# Fitting a minibinder to a green algal alkyl transferase

This site on a Chlorophyta alkyl transferase posed a problem of mixed chemistry. Its helices set leucine, threonine and alanine among charged and histidine side chains, so a binder had to cover nonpolar patches without stranding the polar groups between them. Nothing was tested at the bench: the structures and every effect on binding were computed.

Target sequence: MPRHVAIIMDGNARWAAERGLPAGAGHERGVDALRRMVRCCGAWGVPAVTVFAFSQENWKRDRGEVDQLMALLERTLRDELPALVREGVRVSVMGDTGRVTPELRSAIAAAARATAHNTTLRLSVALSYGARQDIVSAARLLATKAAAGLIDPDDISEEVIADHLSSHYLPAAMREPDLLIRTSGEQRLSNFLLWEMAYTELYFSELMWPDFGEEELRQALHVYAARNRRFGHR

Starting binder, 80 residues: MKKSRKERKRERKGRKIMKKLAKEFEKLFKKLQELGGWLGKEEAHQVLDSMILFKKNPTEENLELVLKNIENLKKILGLD

Backbone model:
């Protein structure tokens, strides 16, 4: 029903802490929840999902935790790739991948190439991502193109800027999320897709991400459908 | 004439080369975007920066820098 669902997968570490488990256990359960979410979206005909896996601000976390998260992301991407190919999921990463390990960067490139022709669902993973940084990068790229004579500054429009954001990977009709889901009770955007979400319906769940399943997704989509039937007069 | 004959010839050759470089860059940028838009983004900026330098001063040394940066971008994108 929505063409693009964006998700801030929050609460993994808190889920673990409440259970006396290390944060890594929460992150592992978060991967399981993501797998279920992707399968549900594919089965229900949601053609694009973008997930916020690691923000630009997350680099300030304890180095050991960051290293563990990077290793988990690499292992998960490599282990899940055969299933992603089989299930028709096209994978892309957005964010500043210059800060990730060469091994993770290689796994990202391999996954993107192996799934480039898949058509069931596009999964975009925001990794080392910040929307403000993405906008700055687009602005710098356009300024540099103009200085090189590749574009006239007078031709820079909203469409041209959108074409230079990481979300350009998505077809134009899908670039702007229709629905944002954020778990763990926080009600803010945290520098996620700020350009793309100008008109996005916002859905905030009190559940921690590891607990967010099929029924919770169905509820969010139902709420979205109810909101989308209203026309904004008065 | 404001410029020597030699300067005008060099500038015309430089403009032709810039058009070819621009077309090559746009092909690579489209591939970068197909792969997610962030893999190779720093290398794409390096290509553009070197193209600006070559546009201002179209020497063989500056052209070689553009071509080196293009090859680096191709390598990152898996296009050898």
């Amino acid at each position: 029903m929505p063409r693009h669902v964006a998700i801030i997968m929050d609460g993994n570490a808190r889920w673990a802490a409440e259970r006396g488990l290390p944060a890594g256990a929460g992150h592992e359960r978060g991967v399981d929840a993501l797998r279920r979410m992707v399968r549900c979206c594919g089965a229900w005909g949601v053609p694009a999902v973008t997930v916020f896996a690691f923000s630009q601000e997350n680099w300030k976390r304890d180095r050991g935790e960051v290293d563990q998260l990077m290793a988990l992301l690499e292992r998960t991407l490599r282990d899940e790739l055969p299933a992603l190919v089989r299930e028709g999921v096209r994978v892309s990463v957005m964010g500043d991948t210059g800060r990730v390990t060469p091994e993770l960067r290689s796994a990202i490139a391999a996954a993107a190439r192996a799934t480039a022709h898949n058509t069931t669902l596009r999964l975009s993973v925001a990794l080392s991502y910040g929307a403000r940084q993405d906008i700055v990068s687009a602005a710098r790229l356009l300024a540099t193109k103009a200085a090189a004579g590749l574009i006239d500054p007078d031709d820079i429009s909203e469409e041209v800027i959108a074409d230079h954001l990481s979300s350009h990977y998505l077809p134009a009709a899908m670039r702007e999320p229709d629905l944002l889901i954020r778990t763990s009770g926080e009600q803010r955007l945290s520098n996620f897709l700020l350009w793309e979400m100008a008109y996005t319906e916002l859905y905030f769940s009190e559940l921690m991400w590891p607990d967010f399943g099929e029924e919770e997704l169905r509820q969010a989509l139902h709420v979205y459908a109810a909101r989308n039937r209203r026309f904004g007069h008065r | 004439m404001k410029k020597s004959r030699k300067e005008r010839k060099r500038e015309r050759k430089g403009r032709k080369i810039m058009k070819k470089l621009a077309k090559e860059f746009e092909k690579l940028f489209k591939k970068l975007q197909e792969l997610g838009g962030w893999l190779g983004k720093e290398e794409a900026h390096q290509v553009l920066d070197s193209m600006i330098l070559f546009k201002k001063n179209p020497t063989e040394e500056n052209l070689e820098l553009v071509l080196k940066n293009i090859e680096n971008l191709k390598k990152i994108l898996g296009l050898d």

The binder met the target with two helices and the loop between them. On its first helix, E26, F29 and Q33 reached target K145, H164 and H168, respectively. Its loop carried W38, and its second helix ran along the target from D134 to L150. Each candidate was built on the baseline, the best design up to that point, and compared with it.

## L48->Y and K55->R

Together, L48->Y and K55->R were predicted to destabilize the complex. In the binder's second helix, L48 had rested against target T144 and K145, while K55 lay on target A148 and hydrogen-bonded to the backbone of A147. The candidate could not be placed reliably, so there were no new contacts to read. A tyrosine ring may have been too bulky for the leucine's place, but neither swap was tested alone.

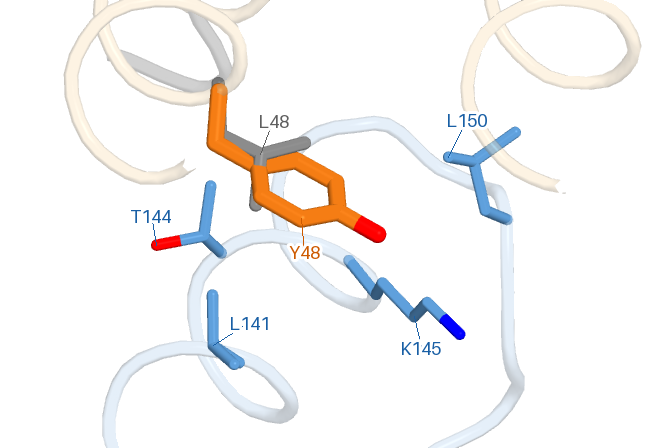
L48->Y beside target L141, T144, K145 and L150, with the old side chain in gray, the new one in orange and target residues in blue. Dashes in these pictures mark polar contacts in a single prediction; only those that persist from model to model count as bonds in the text.

## E26->D

Against the baseline, E26->D was predicted to bind about equally well. The glutamate, on the binder's first helix, had formed a salt bridge with target K145. Aspartate, one methylene shorter, made no persistent contact. The bridge was probably worth little, as is common for ion pairs that compete with water. The baseline kept E26.

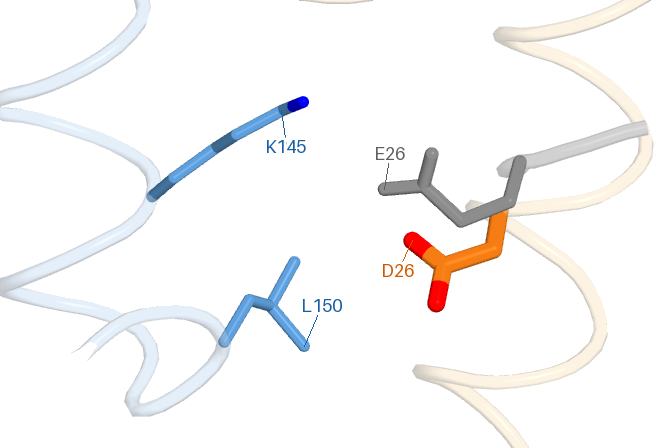
E26->D near target K145 and L150.

## Q33->S and K55->F

Q33->S with K55->F likely made a looser binder, according to the prediction. Binder Q33 had lain against target H168 and hydrogen-bonded to both that residue and the backbone of D163. Serine has much less reach, and phenylalanine cannot donate the hydrogen bond that binder K55 gave to target A147. Either loss could have mattered, but no dependable binding geometry emerged to distinguish them. The pair was dropped.

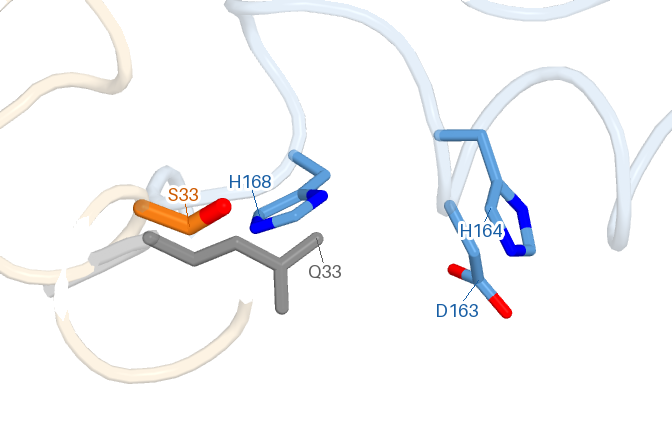
Q33->S with target D163, H164 and H168.

## D49->Y

The computed effect of D49->Y on binding was strongly favorable. On the binder's second helix, the aspartate had paired with target R140; the tyrosine gave up that salt bridge and settled against target T144. Covering the threonine with a ring may have paid better than holding a charge, which is costly to strip of water, at the interface. This candidate became the baseline.

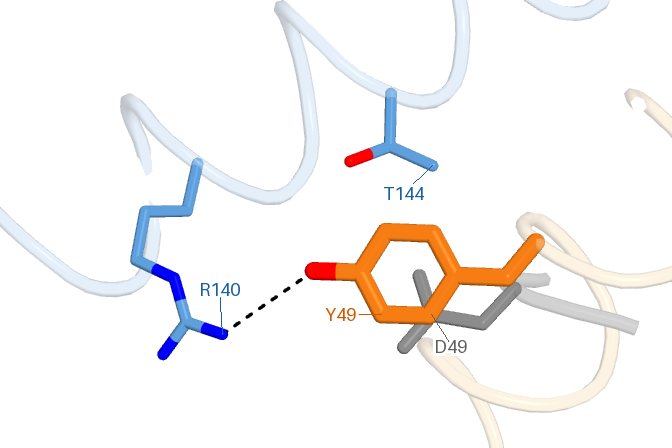
D49->Y with target R140 and T144.

## I52->A and K55->R

I52->A and K55->R together were predicted to stabilize the complex. Binder A52 touched target A147 and A148, just as the isoleucine had. Binder K55 had by now been touching only target A148, whereas arginine also reached G149 and hydrogen-bonded to the backbone of A147.

Elsewhere, binder H45 gained packing and a hydrogen bond with target T144, while binder F25, F29 and Y49 lost their contacts with target L150, L141 and T144, respectively. A smaller residue facing the target alanines may have let the helix reseat, though the credit could not be divided. Both swaps were carried forward. Since K55->R had also been in the first candidate, L48->Y became the likelier cause of that earlier loss.

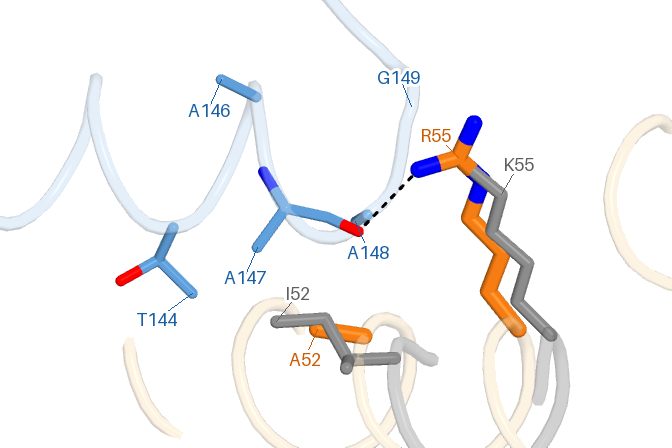
I52->A and K55->R with target T144, A147, A148 and G149.

## Q33->R

Relative to the new baseline, Q33->R was expected to bind about as well. Arginine kept the binder's packing against target H168 and traded the hydrogen bond to the D163 backbone for one to H168 itself. Binder W38 also picked up contacts with target M94, G95 and D134. One long polar side chain could apparently stand in for another here, and the baseline retained Q33.

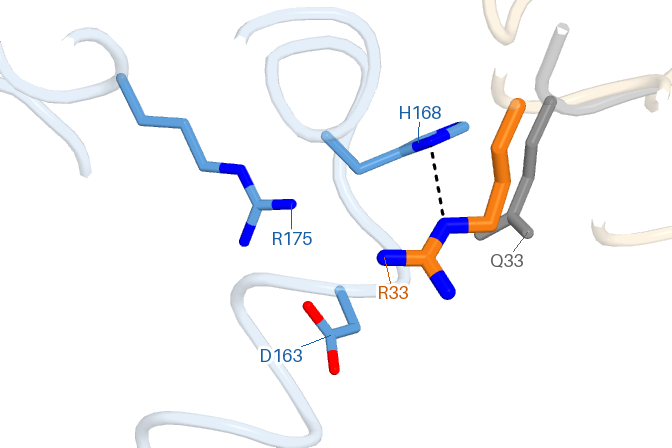
Q33->R with target D163, H168 and R175.

## Q33->S and M51->N

The prediction made Q33->S with M51->N a much looser binder. Binder Q33 had bridged target D163 and H168, and M51, on the second helix, had covered target L150. The candidate had no trustworthy docked position. Serine probably fell short, and asparagine is a poor partner for leucine. Both candidates carrying S33 had now lost a reliable placement, but each had a second swap, so serine remained only a suspect. Neither change was kept.

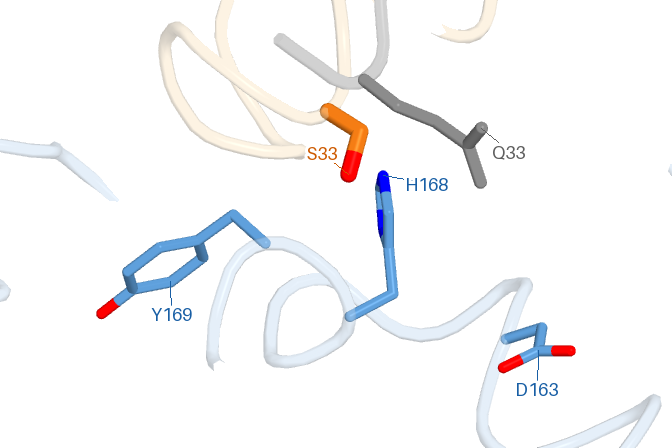
Q33->S with target D163, H168 and Y169.

## F29->M

F29->M had an unfavorable predicted effect on binding. The phenylalanine on the binder's first helix had packed against target H164. Methionine found no lasting partner, and binder Q33, a turn away, lost its hydrogen bond to the target D163 backbone. Hydrophobicity alone seemed insufficient: the flat, rigid ring may have helped to seat this part of the helix. F29 stayed.

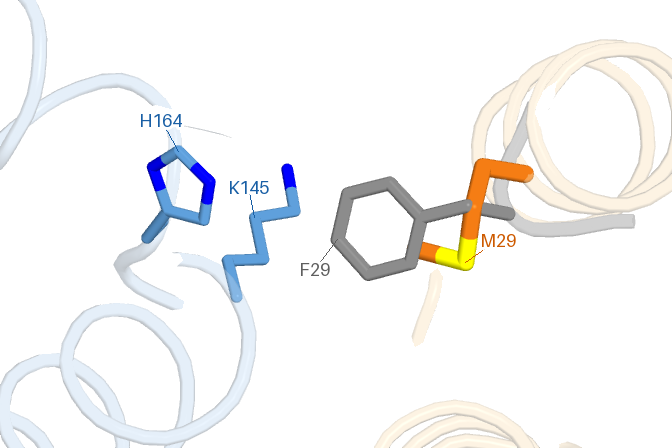
F29->M near target K145 and H164.

## W38->Q and K41->Y

W38->Q with K41->Y left the modelled stability of the complex essentially unchanged. In the baseline, the binder's loop tryptophan lay against target T97, I108 and A109, and its backbone hydrogen-bonded to T97. Glutamine instead touched target G95 and hydrogen-bonded to D134.

Early in the binder's second helix, K41 had made a salt bridge with target D134 and a hydrogen bond to S137. Tyrosine lost both, kept the packing on target L141 and hydrogen-bonded to H168. The new contacts seemed to balance the old, and the baseline stood.

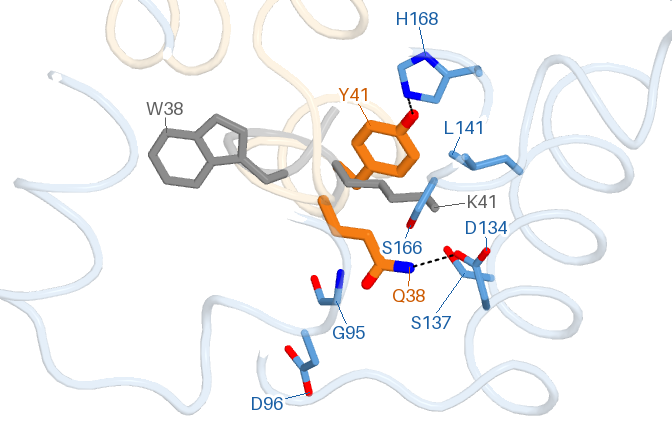
W38->Q and K41->Y with target G95, D134, S137, L141 and H168.

## W38->Q

On its own, W38->Q was predicted to bind worse than the baseline. The glutamine left the tryptophan's patch for target V93, M94 and G95 and hydrogen-bonded to S166, while binder F29 regained target L141. These contacts apparently did not replace the indole's broad nonpolar surface, and W38 was kept. The comparison suggested that K41->Y had compensated in the previous candidate, perhaps by freeing target D134 for the glutamine.

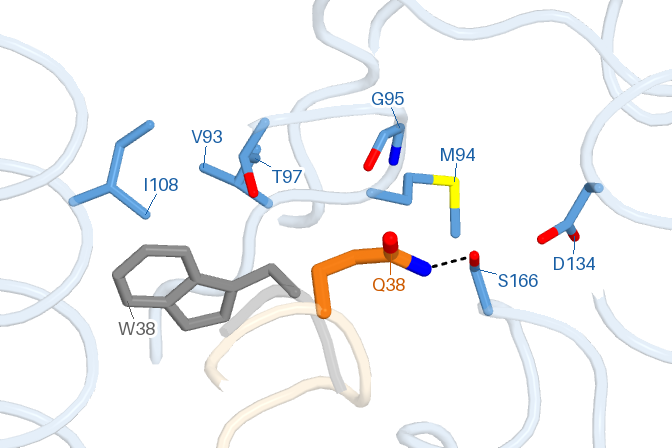
W38->Q with target V93, M94, G95, T97, I108 and S166.

## F29->R and W38->Y

F29->R with W38->Y likely gave a far looser binder, by the computed comparison. Arginine lost the ring's contact with target H164 and brought a positive charge close to target K145. Tyrosine still touched target T97 and I108, but exchanged A109 for V93, and its backbone hydrogen bond moved from T97 to V93.

Binder Q33 also lost its bond to target D163, and binder H45 lost both its packing on target L141 and its bond to T144. Charge repulsion was a plausible cause, though the loop swap could have contributed. Both were discarded.

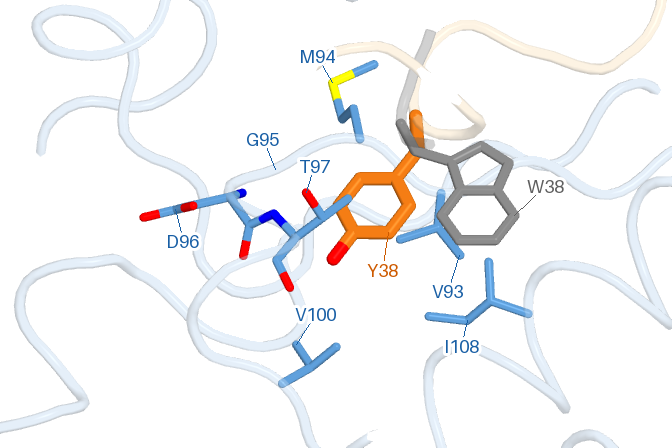
W38->Y with target V93, T97 and I108.

## F29->Y and L48->M

The predicted effect of F29->Y with L48->M was strongly unfavorable. Binder Y29 touched target L141 in place of H164. Binder M48 kept target K145 but also shifted toward L141, leaving T144, and binder W38 gained target M94 and G95. The added hydroxyl and the more flexible methionine may each have spoiled a close fit, although these modest rearrangements did not explain so large a drop. The baseline was unchanged.

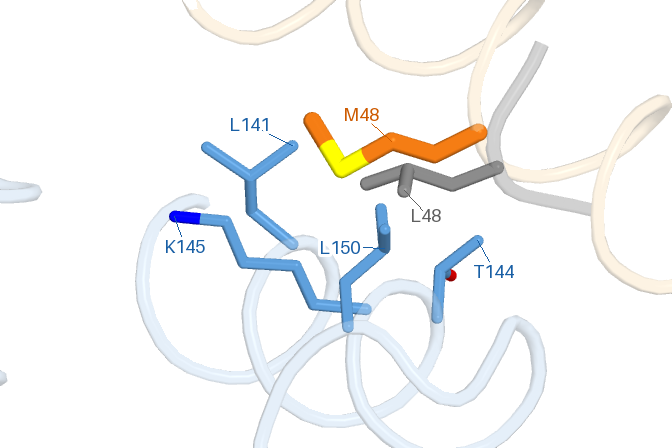
L48->M with target L141, T144, K145 and L150.

## E26->L and F29->Y

E26->L with F29->Y was predicted to destabilize the complex. Binder E26 had no stable target contact in this baseline, and leucine made none either. Y29 again went to target L141 instead of H164. Binder W38 gained target M94 and G95, including a hydrogen bond to the G95 backbone, but binder Q33 lost its bond to target D163 and M51 came off target L150. The tyrosine was the likelier cause, though it was never isolated, and neither swap was kept.

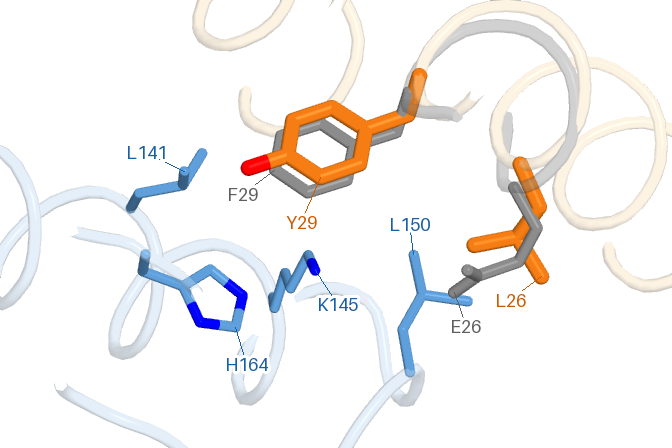
E26->L and F29->Y with target L141, K145, L150 and H164.

## Y49->Q and A52->L

Y49->Q with A52->L was expected to bind less well than the baseline. Binder Y49 only grazed target T144 by this stage, as did the glutamine. L52 met the same target A147 and A148 as the alanine, while binder R55 lost target G149. Leucine may have held the helix end slightly away, but the contacts explained little and the tyrosine's loss could also have counted. Y49 and A52 remained.

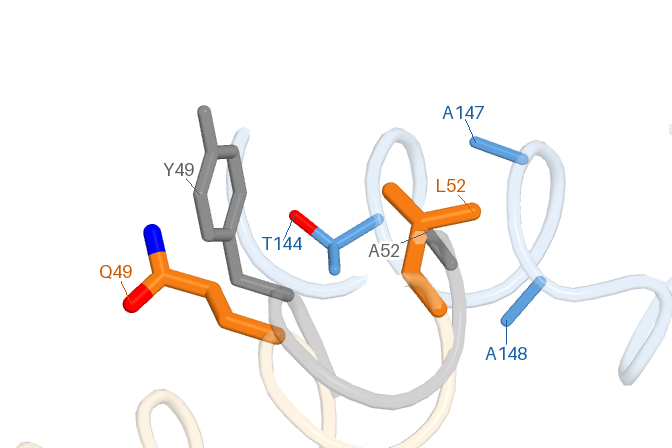
Y49->Q and A52->L with target T144, A147 and A148.

## R55->Q

R55->Q likely loosened binding, according to the prediction. Glutamine still touched target A148, but lost G149 and the hydrogen bond to the A147 backbone. Backbone carbonyls at the end of a helix often lack partners, and the binder's long, positively charged arginine appeared better suited to reach one. R55 was retained.

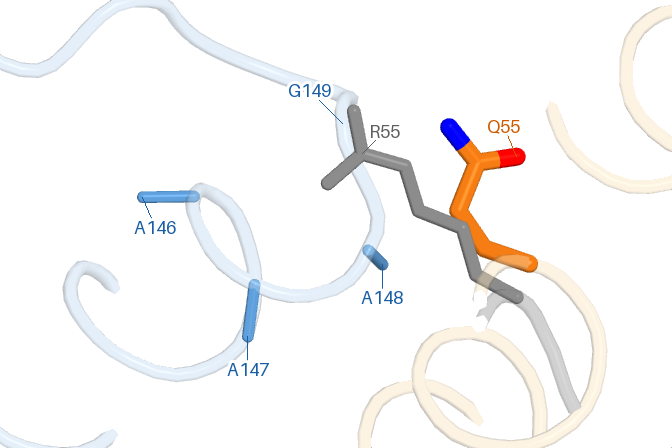
R55->Q with target A146, A147, A148 and G149.

## The resulting design

The best design overall carried D49->Y, I52->A and K55->R. It was predicted to bind far better than the starting binder, with a confidently modelled interface.

Final sequence: MKKSRKERKRERKGRKIMKKLAKEFEKLFKKLQELGGWLGKEEAHQVLYSMALFRKNPTEENLELVLKNIENLKKILGLD

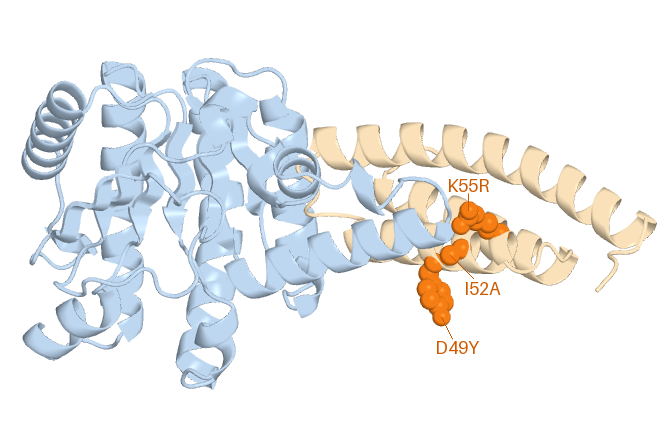
The whole final complex, with the target in pale blue, the binder in pale orange and side chains that differ from the start as orange spheres.

## What this target wants from a binder

Along the binder's second helix, the predictions favored tyrosine over aspartate at 49, near target T144, although its final contact was marginal. They also favored a small residue at 52, facing target A147 and A148, combined with arginine at 55 to reach the A147 backbone. Nonpolar L48 and M51 covered target T144, K145 and L150, and were replaced only in paired swaps that fared worse. Binder K41 and H45 supplied polar partners for target D134, S137 and T144.

On the first helix, the predictions favored phenylalanine at 29 against target H164 and a long polar residue, glutamine or arginine, at 33 against target H168. In the loop they favored tryptophan at 38 over target T97, I108 and A109, with glutamine tolerated only alongside tyrosine at 41.

The computed results argued against methionine at 29 and glutamine at 55. Less directly, they argued against tyrosine or a positive charge at 29, serine at 33, an aromatic ring at 48 and a polar residue at 51. The salt bridges to target R140 and K145 appeared dispensable, and shape and well-placed hydrogen bonds seemed to count for more.